Editing a minibinder against a cold shock domain

The binder covered a face of a cold shock domain-containing protein from the Terrabacteria group, where strands displayed aromatic side chains between charged residues and a neighbouring loop offered a methionine. The binder was a helical minibinder of 93 residues.

Target sequence: MTEIYTGTVKWFNTTMGYGFIVRDDGGGDVYVRFNAIIGDEEQRALLAEQRVEFQLTVGENGPEAHEVRGIE

Starting binder sequence: SEERRRLLRKLRKLAKEIIKLAKEAYKIAKERGEEEEFKELVERFAGEKAVNKLDEFVEELKYGEDVDDHDLKVLVGVFKNFIEDLEEFLASQ

Backbone model:
Amino acid sequence: MTEIYTGTVKWFNTTMGYGFIVRDDGGGDVYVRFNAIIGDEEQRALLAEQRVEFQLTVGENGPEAHEVRGIE
Amino acid sequence: SEERRRLLRKLRKLAKEIIKLAKEAYKIAKERGEEEEFKELVERFAGEKAVNKLDEFVEELKYGEDVDDHDLKVLVGVFKNFIEDLEEFLASQ
């Protein structure tokens, strides 16, 4: 079963295409890449303070977000 | 802090290495007709054209108030992984 997490975008750099999410559950900040963002091909980016939901995997550099989409 | 300055120095060094290796890898990819494979390799690291802006990005991190030591440590790992990818590409000749 894939768990769904929620959080708030800490920062996202559109030139590099990555940033970090602060988890609602108090876990460590989560790395996110532009190609993990669900959406049309027109623009895959996040905004600071944007609310998101996502799936989580733990890699060699720590937790990374996948299937990221905006919520309220 | 000393840790923040250490991490930023590390990122700067890794960025210069990435730029050097990416230029070499692009040249070889072009010679071998593997430009699309090289493009896919770069896109696993960052967005399109990110390598061209890498020095600028790293300098901006000095002033990013929302960028903490945890973020910098993750980025060090990301940069090191890309260096390994570039080295593997170069070694595959």

In the starting design, the binder's fourth helix lay across the target's Trp11, Tyr18, Phe20 and Tyr31, while its third helix and the preceding loop gathered around the target's Met16. Binder Asp68 and Asp71 formed salt bridges with the target's Lys10, close to the target's Asp29.

All structures here were modelled, and every verdict came from a computed assessment of the interface rather than a measured affinity. Each variant was built from the running best and compared with it. Edited positions always belong to the binder.

The first variant changed Ala46 to Arg, Asp66 to Ser and Asp71 to Gln, and was a poorer predicted binder than the start. Loop residue 46 lost the target's Tyr18 but reached its Phe34 and hydrogen-bonded to its backbone. Gln71, in the fourth helix, exchanged the salt bridge to target Lys10 for a hydrogen bond to Asp29, while position 66 stayed peripheral. Binder Arg44 also lost its backbone hydrogen bond to target Arg33, leaving like charges close together. No single edit could be blamed.

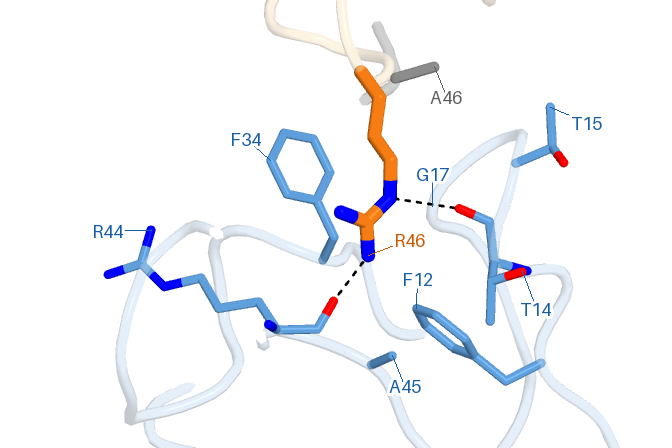
Ala46 to Arg near target Thr14, Gly17 and Phe34, with the old binder laid onto the new pose, the old side chain gray, the new one orange and target residues blue. In every panel, a dashed line is a polar contact in that particular model; the text follows the consensus of the predictions, so the two can differ.

With Glu48 to Met, Asp66 to Met and Asp71 to Thr, predicted affinity was much lower. Position 48 made no lasting target contact either way, and Met66 gained contact with the target's Lys10. Thr71 still rested on target Trp11 and Phe20, but without the salt bridge or hydrogen bond of aspartate, a plausible cost.

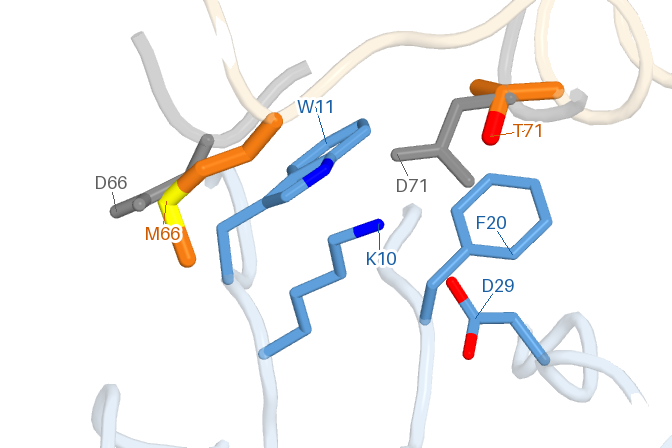
Asp71 to Thr and Asp66 to Met, with target Lys10, Trp11, Phe20 and Asp29.

Asp71 to Asn, on its own, gave a better predicted binder and became the running best. Aspartate had attracted the target's Lys10 while sitting beside the equally negative Asp29. Asparagine, similar in size but neutral, hydrogen-bonded to both and to Trp11, and stayed against Phe20. An amide can both donate and accept hydrogen bonds, which probably suited this mixed pocket. The backbone of binder Asp66 also gained a hydrogen bond to target Lys10.

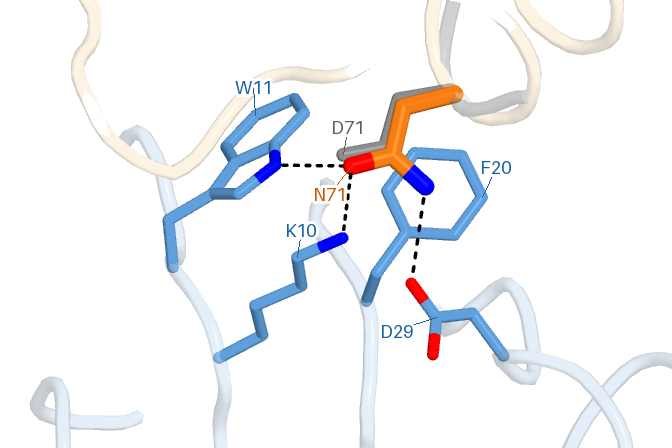
Asp71 to Asn among target Lys10, Trp11, Phe20 and Asp29.

A variant combining Ala46 to Gln, Asp66 to Ser and Val74 to Leu was predicted to bind far worse. Gln46 left the target's Met16 for Arg33, and binder Gly47 lost its backbone hydrogen bond to Met16. Ser66 dropped the bond to target Lys10, and Leu74, in the fourth helix, traded target Tyr31 for Asn61. Any of these shifts could have contributed.

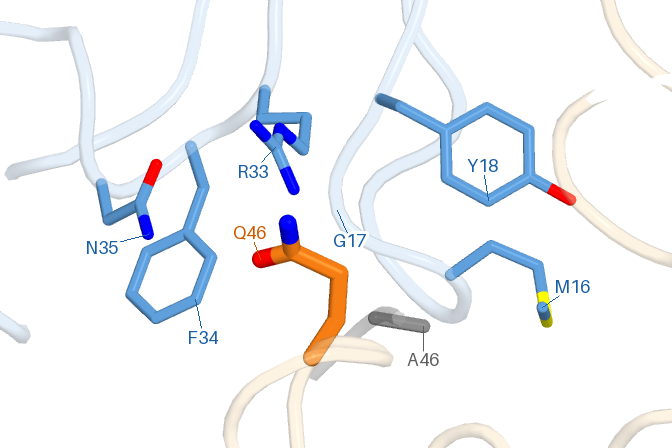
Ala46 to Gln, with target Met16, Tyr18 and Arg33.

Changing Arg44 to Lys left predicted affinity about the same, and arginine stayed. This second-helix residue bonded to the target's Arg33 through its backbone, which either side chain allowed.

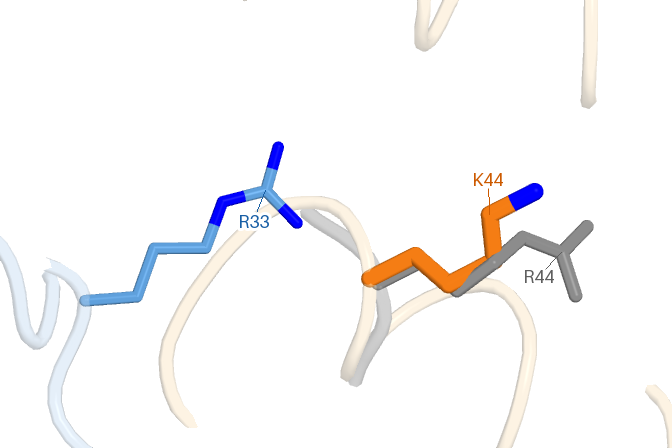
Arg44 to Lys beside target Arg33.

Gly47 to Ser made no clear difference to predicted binding and was not adopted. Serine kept the loop's backbone hydrogen bond with target Met16, added a bond to the backbone of Thr15 and touched Phe34. Here, extra contacts alone brought no evident gain.

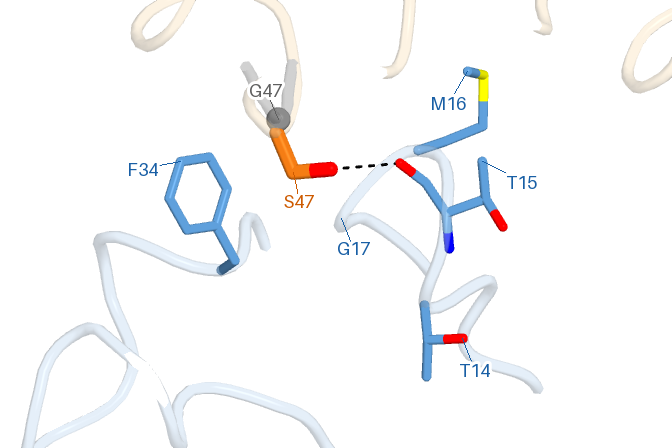
Gly47 to Ser, with target Thr15, Met16 and Phe34.

When Asn71 was changed to Lys, the design became a far poorer predicted binder. The complex could not be modelled with confidence, so its contacts were unknown. A long, positive side chain may have fitted badly beside the target's Lys10.

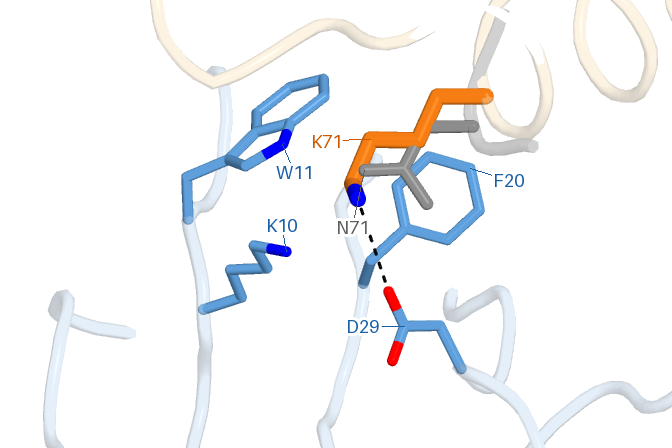
Asn71 to Lys, with target Lys10, Trp11, Phe20 and Asp29.

Phe45 to Tyr, Asp68 to Tyr and Gly77 to Asn together made predicted affinity much lower. Previously, Phe45 had leaned on the target's Met16, Asp68 had paired with its Lys10, and Gly77 had grazed its Asn61. Tyrosine cannot supply a salt bridge, but without a reliable binding pose the cause remained open.

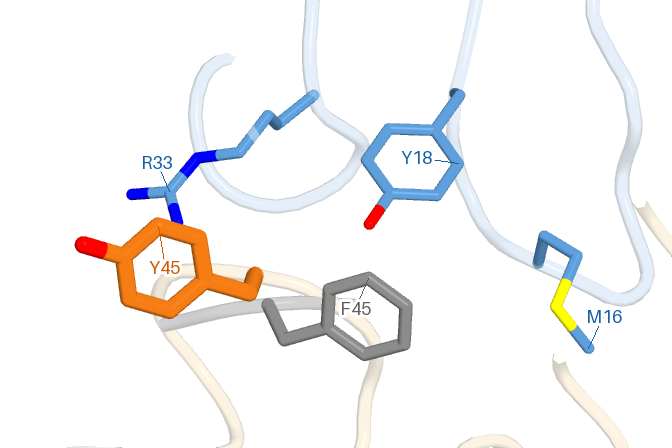
Phe45 to Tyr near target Met16, Tyr18 and Arg33.

The variant with Ala46 to Tyr, Val74 to Glu and Phe79 to Tyr was predicted to bind much worse. Tyr46 kept alanine's partners, and Tyr79 gained a hydrogen bond to the target's Tyr18. Glu74, however, placed a charge against target Phe20 and Tyr31, where valine had offered a nonpolar surface. Shielding that charge from water could have been costly, though the edit was not tested alone.

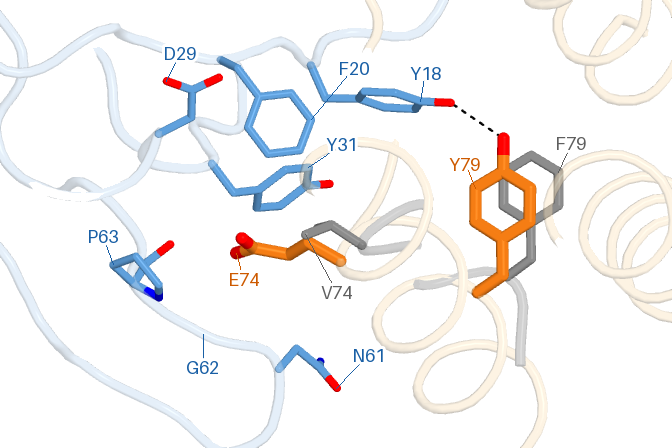
Val74 to Glu and Phe79 to Tyr, with target Tyr18, Phe20, Tyr31 and Asn61.

Ala50 to Val, Val74 to Ile and Val78 to Ile, each a small enlargement, produced a far poorer predicted binder. Val50, in the third helix, still met the target's Met16, and Ile78 added Asn61 to its contact with Tyr31. But Ile74 lost target Tyr31, binder Phe57 lost Trp11, and binder Gly47 lost its bond to Met16. The added bulk may have disturbed a close fit.

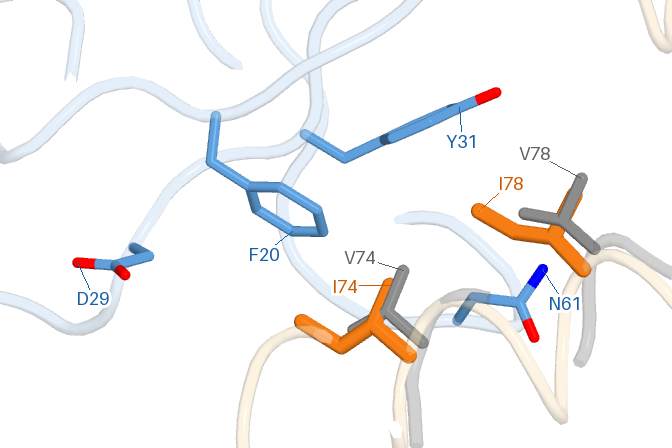
Val74 to Ile and Val78 to Ile, with target Phe20, Tyr31 and Asn61.

After Leu54 to Val, in the third helix, predicted affinity was essentially unchanged, and leucine was retained. Both side chains touched the target's Met16. Binder residues 46 and 47 lost their contacts while binder Phe45 engaged target Tyr18, so losses and gains may have balanced.

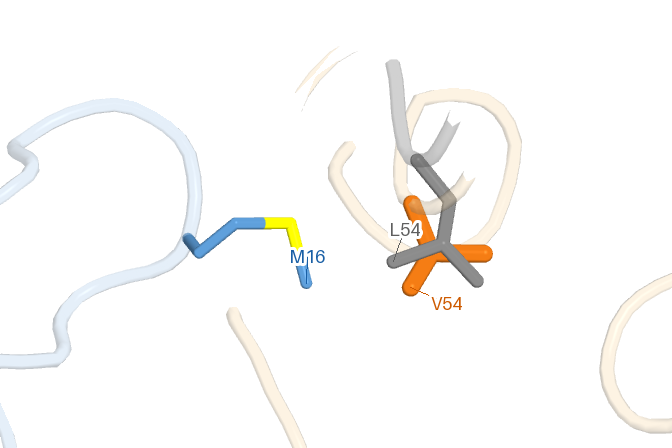
Leu54 to Val beside target Met16.

The single edit Glu87 to Lys was predicted to bind far worse. Neither side chain at this fourth-helix position had a persistent target contact, yet binder Asn71 lost its hydrogen bonds to target Lys10 and Trp11. The contacts did not explain how this distant charge reversal acted.

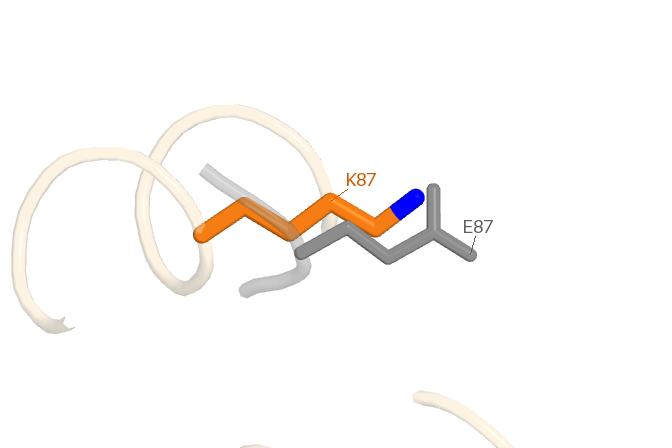
Glu87 to Lys, with no target residue near enough to draw.

For Ala46 to Gly, Asp66 to Pro and Asn71 to Glu, predicted affinity was far lower. Gly46 only brushed the target, and the backbone bonds from binder positions 47 and 66 disappeared. Glu71 restored a salt bridge with target Lys10, but also put negative charge back beside Asp29, probably reviving the repulsion that asparagine had relieved.

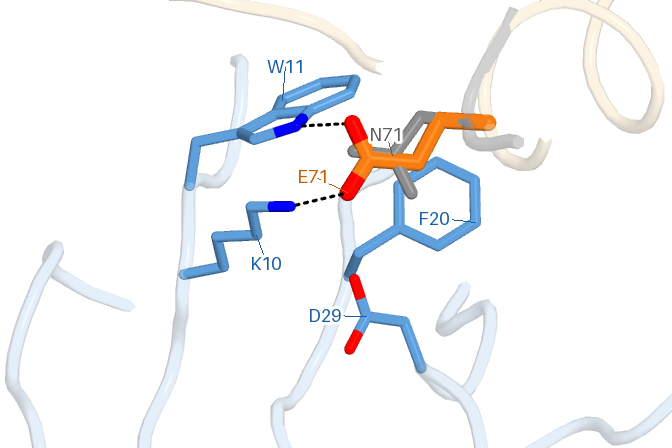
Asn71 to Glu, with target Lys10, Trp11, Phe20 and Asp29.

Replacing only Asn71 with Ile yielded a much poorer predicted binder. Isoleucine nestled against the target's Lys10, Trp11 and Phe20, but its side chain could make no hydrogen bonds. New ones from binder Asp66 and His70 apparently did not compensate, suggesting that nonpolar contact was not enough here.

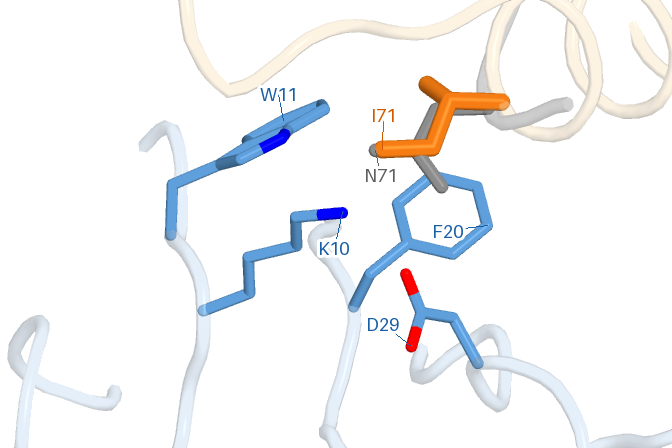
Asn71 to Ile, with target Lys10, Trp11, Phe20 and Asp29.

With Ala50 to Phe, Leu75 to Gly and Phe79 to Thr, the design was predicted to bind far worse, and its placement on the target was uncertain. Ala50 had adjoined target Met16, Leu75 had covered Trp11 and Tyr18, and Phe79 had skimmed Tyr18. Crowding at the first site or lost packing at the others might have been responsible, and glycine also tends to destabilize helices.

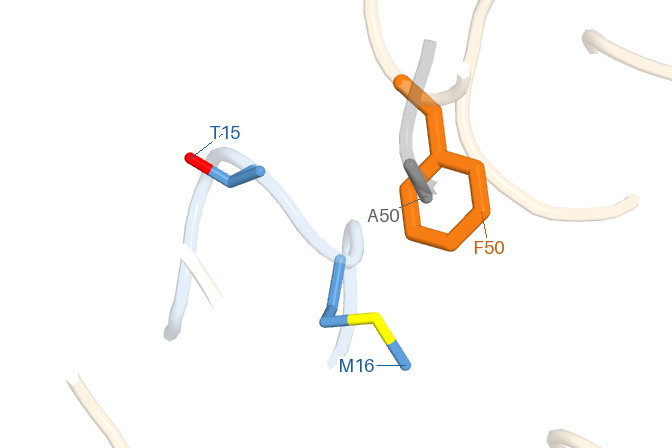
Ala50 to Phe near target Thr15 and Met16.

Ala46 to Gly, Gly47 to Ser and Asp55 to Ala gave higher predicted affinity, and all three entered the running best. Gly46 touched the target's Met16 and Tyr18 more lightly than alanine had, while Ser47 hydrogen-bonded to the backbone at both Thr15 and Met16. Position 55, in the third helix, stayed clear of the target. Since Ser47 alone had changed little, glycine may have helped the loop settle, although an indirect effect of Ala55 was also possible.

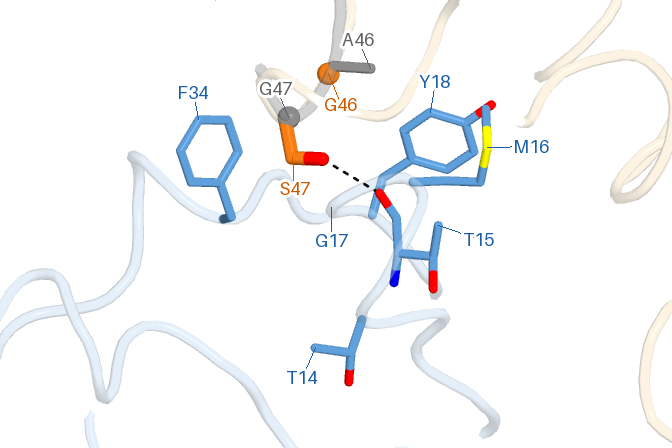
Gly47 to Ser and Ala46 to Gly, with target Thr15, Met16, Tyr18 and Phe34.

A variant changing the binder's own Lys10 to Glu, Ser47 to Gly and Asp66 to Asn was a poorer predicted binder. Position 10, in the first helix, made no stable target contact, and Asn66 gained a backbone bond to the target's Lys10. Gly47 lost serine's bonds to target Thr15 and Met16, the most visible cost, though not an isolated one.

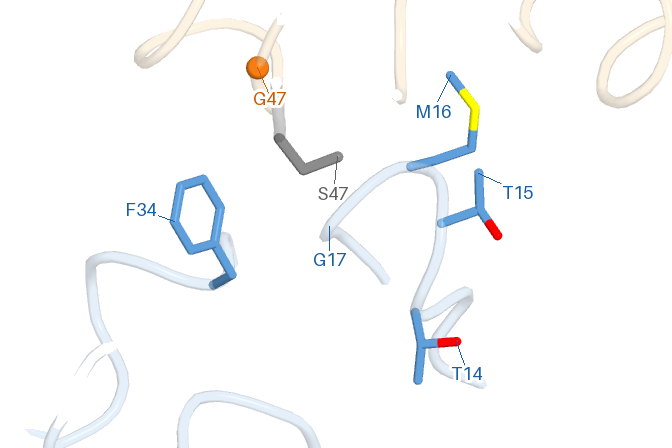
Ser47 to Gly, with target Thr15, Met16 and Phe34.

The best design overall carried Ala46 to Gly, Gly47 to Ser, Asp55 to Ala and Asp71 to Asn. It was predicted to bind far better than the start, with a confidently modelled interface.

Final binder sequence: SEERRRLLRKLRKLAKEIIKLAKEAYKIAKERGEEEEFKELVERFGSEKAVNKLAEFVEELKYGEDVDDHNLKVLVGVFKNFIEDLEEFLASQ

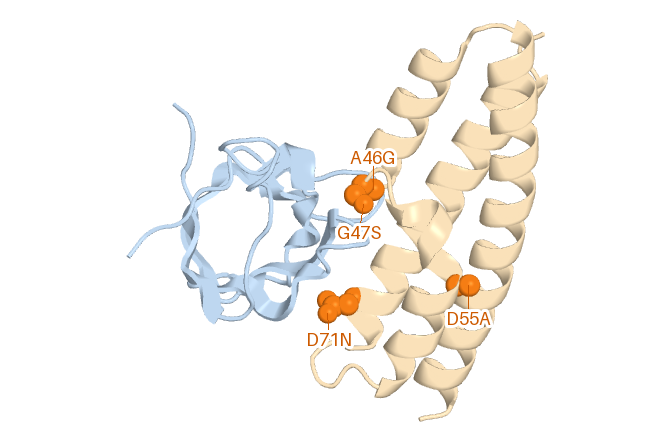
The whole final complex, with the target pale blue, the binder pale orange and side chains that differ from the start as orange spheres.

For this target, the predictions favored a compact, neutral amide at binder position 71, bonding to target Lys10, Trp11 and Asp29, with Asp68 supplying the salt bridge. Nonpolar binder residues Phe57, Val67, Val74, Leu75 and Val78 covered the aromatic face. Around target Thr15 and Met16, the favored arrangement was Gly46 followed by a hydrogen-bonding Ser47, with a small Ala50 nearby. At the edges, the binder's Arg44 backbone held target Arg33, and its Asn81 bonded to target Glu60.

The predictions argued against a charged or purely hydrophobic residue at binder position 71, and against lysine at 87. Larger side chains at 46, 50, 74 and 78 also appeared only in poorer predicted binders, but always alongside other edits, so those cautions were less certain.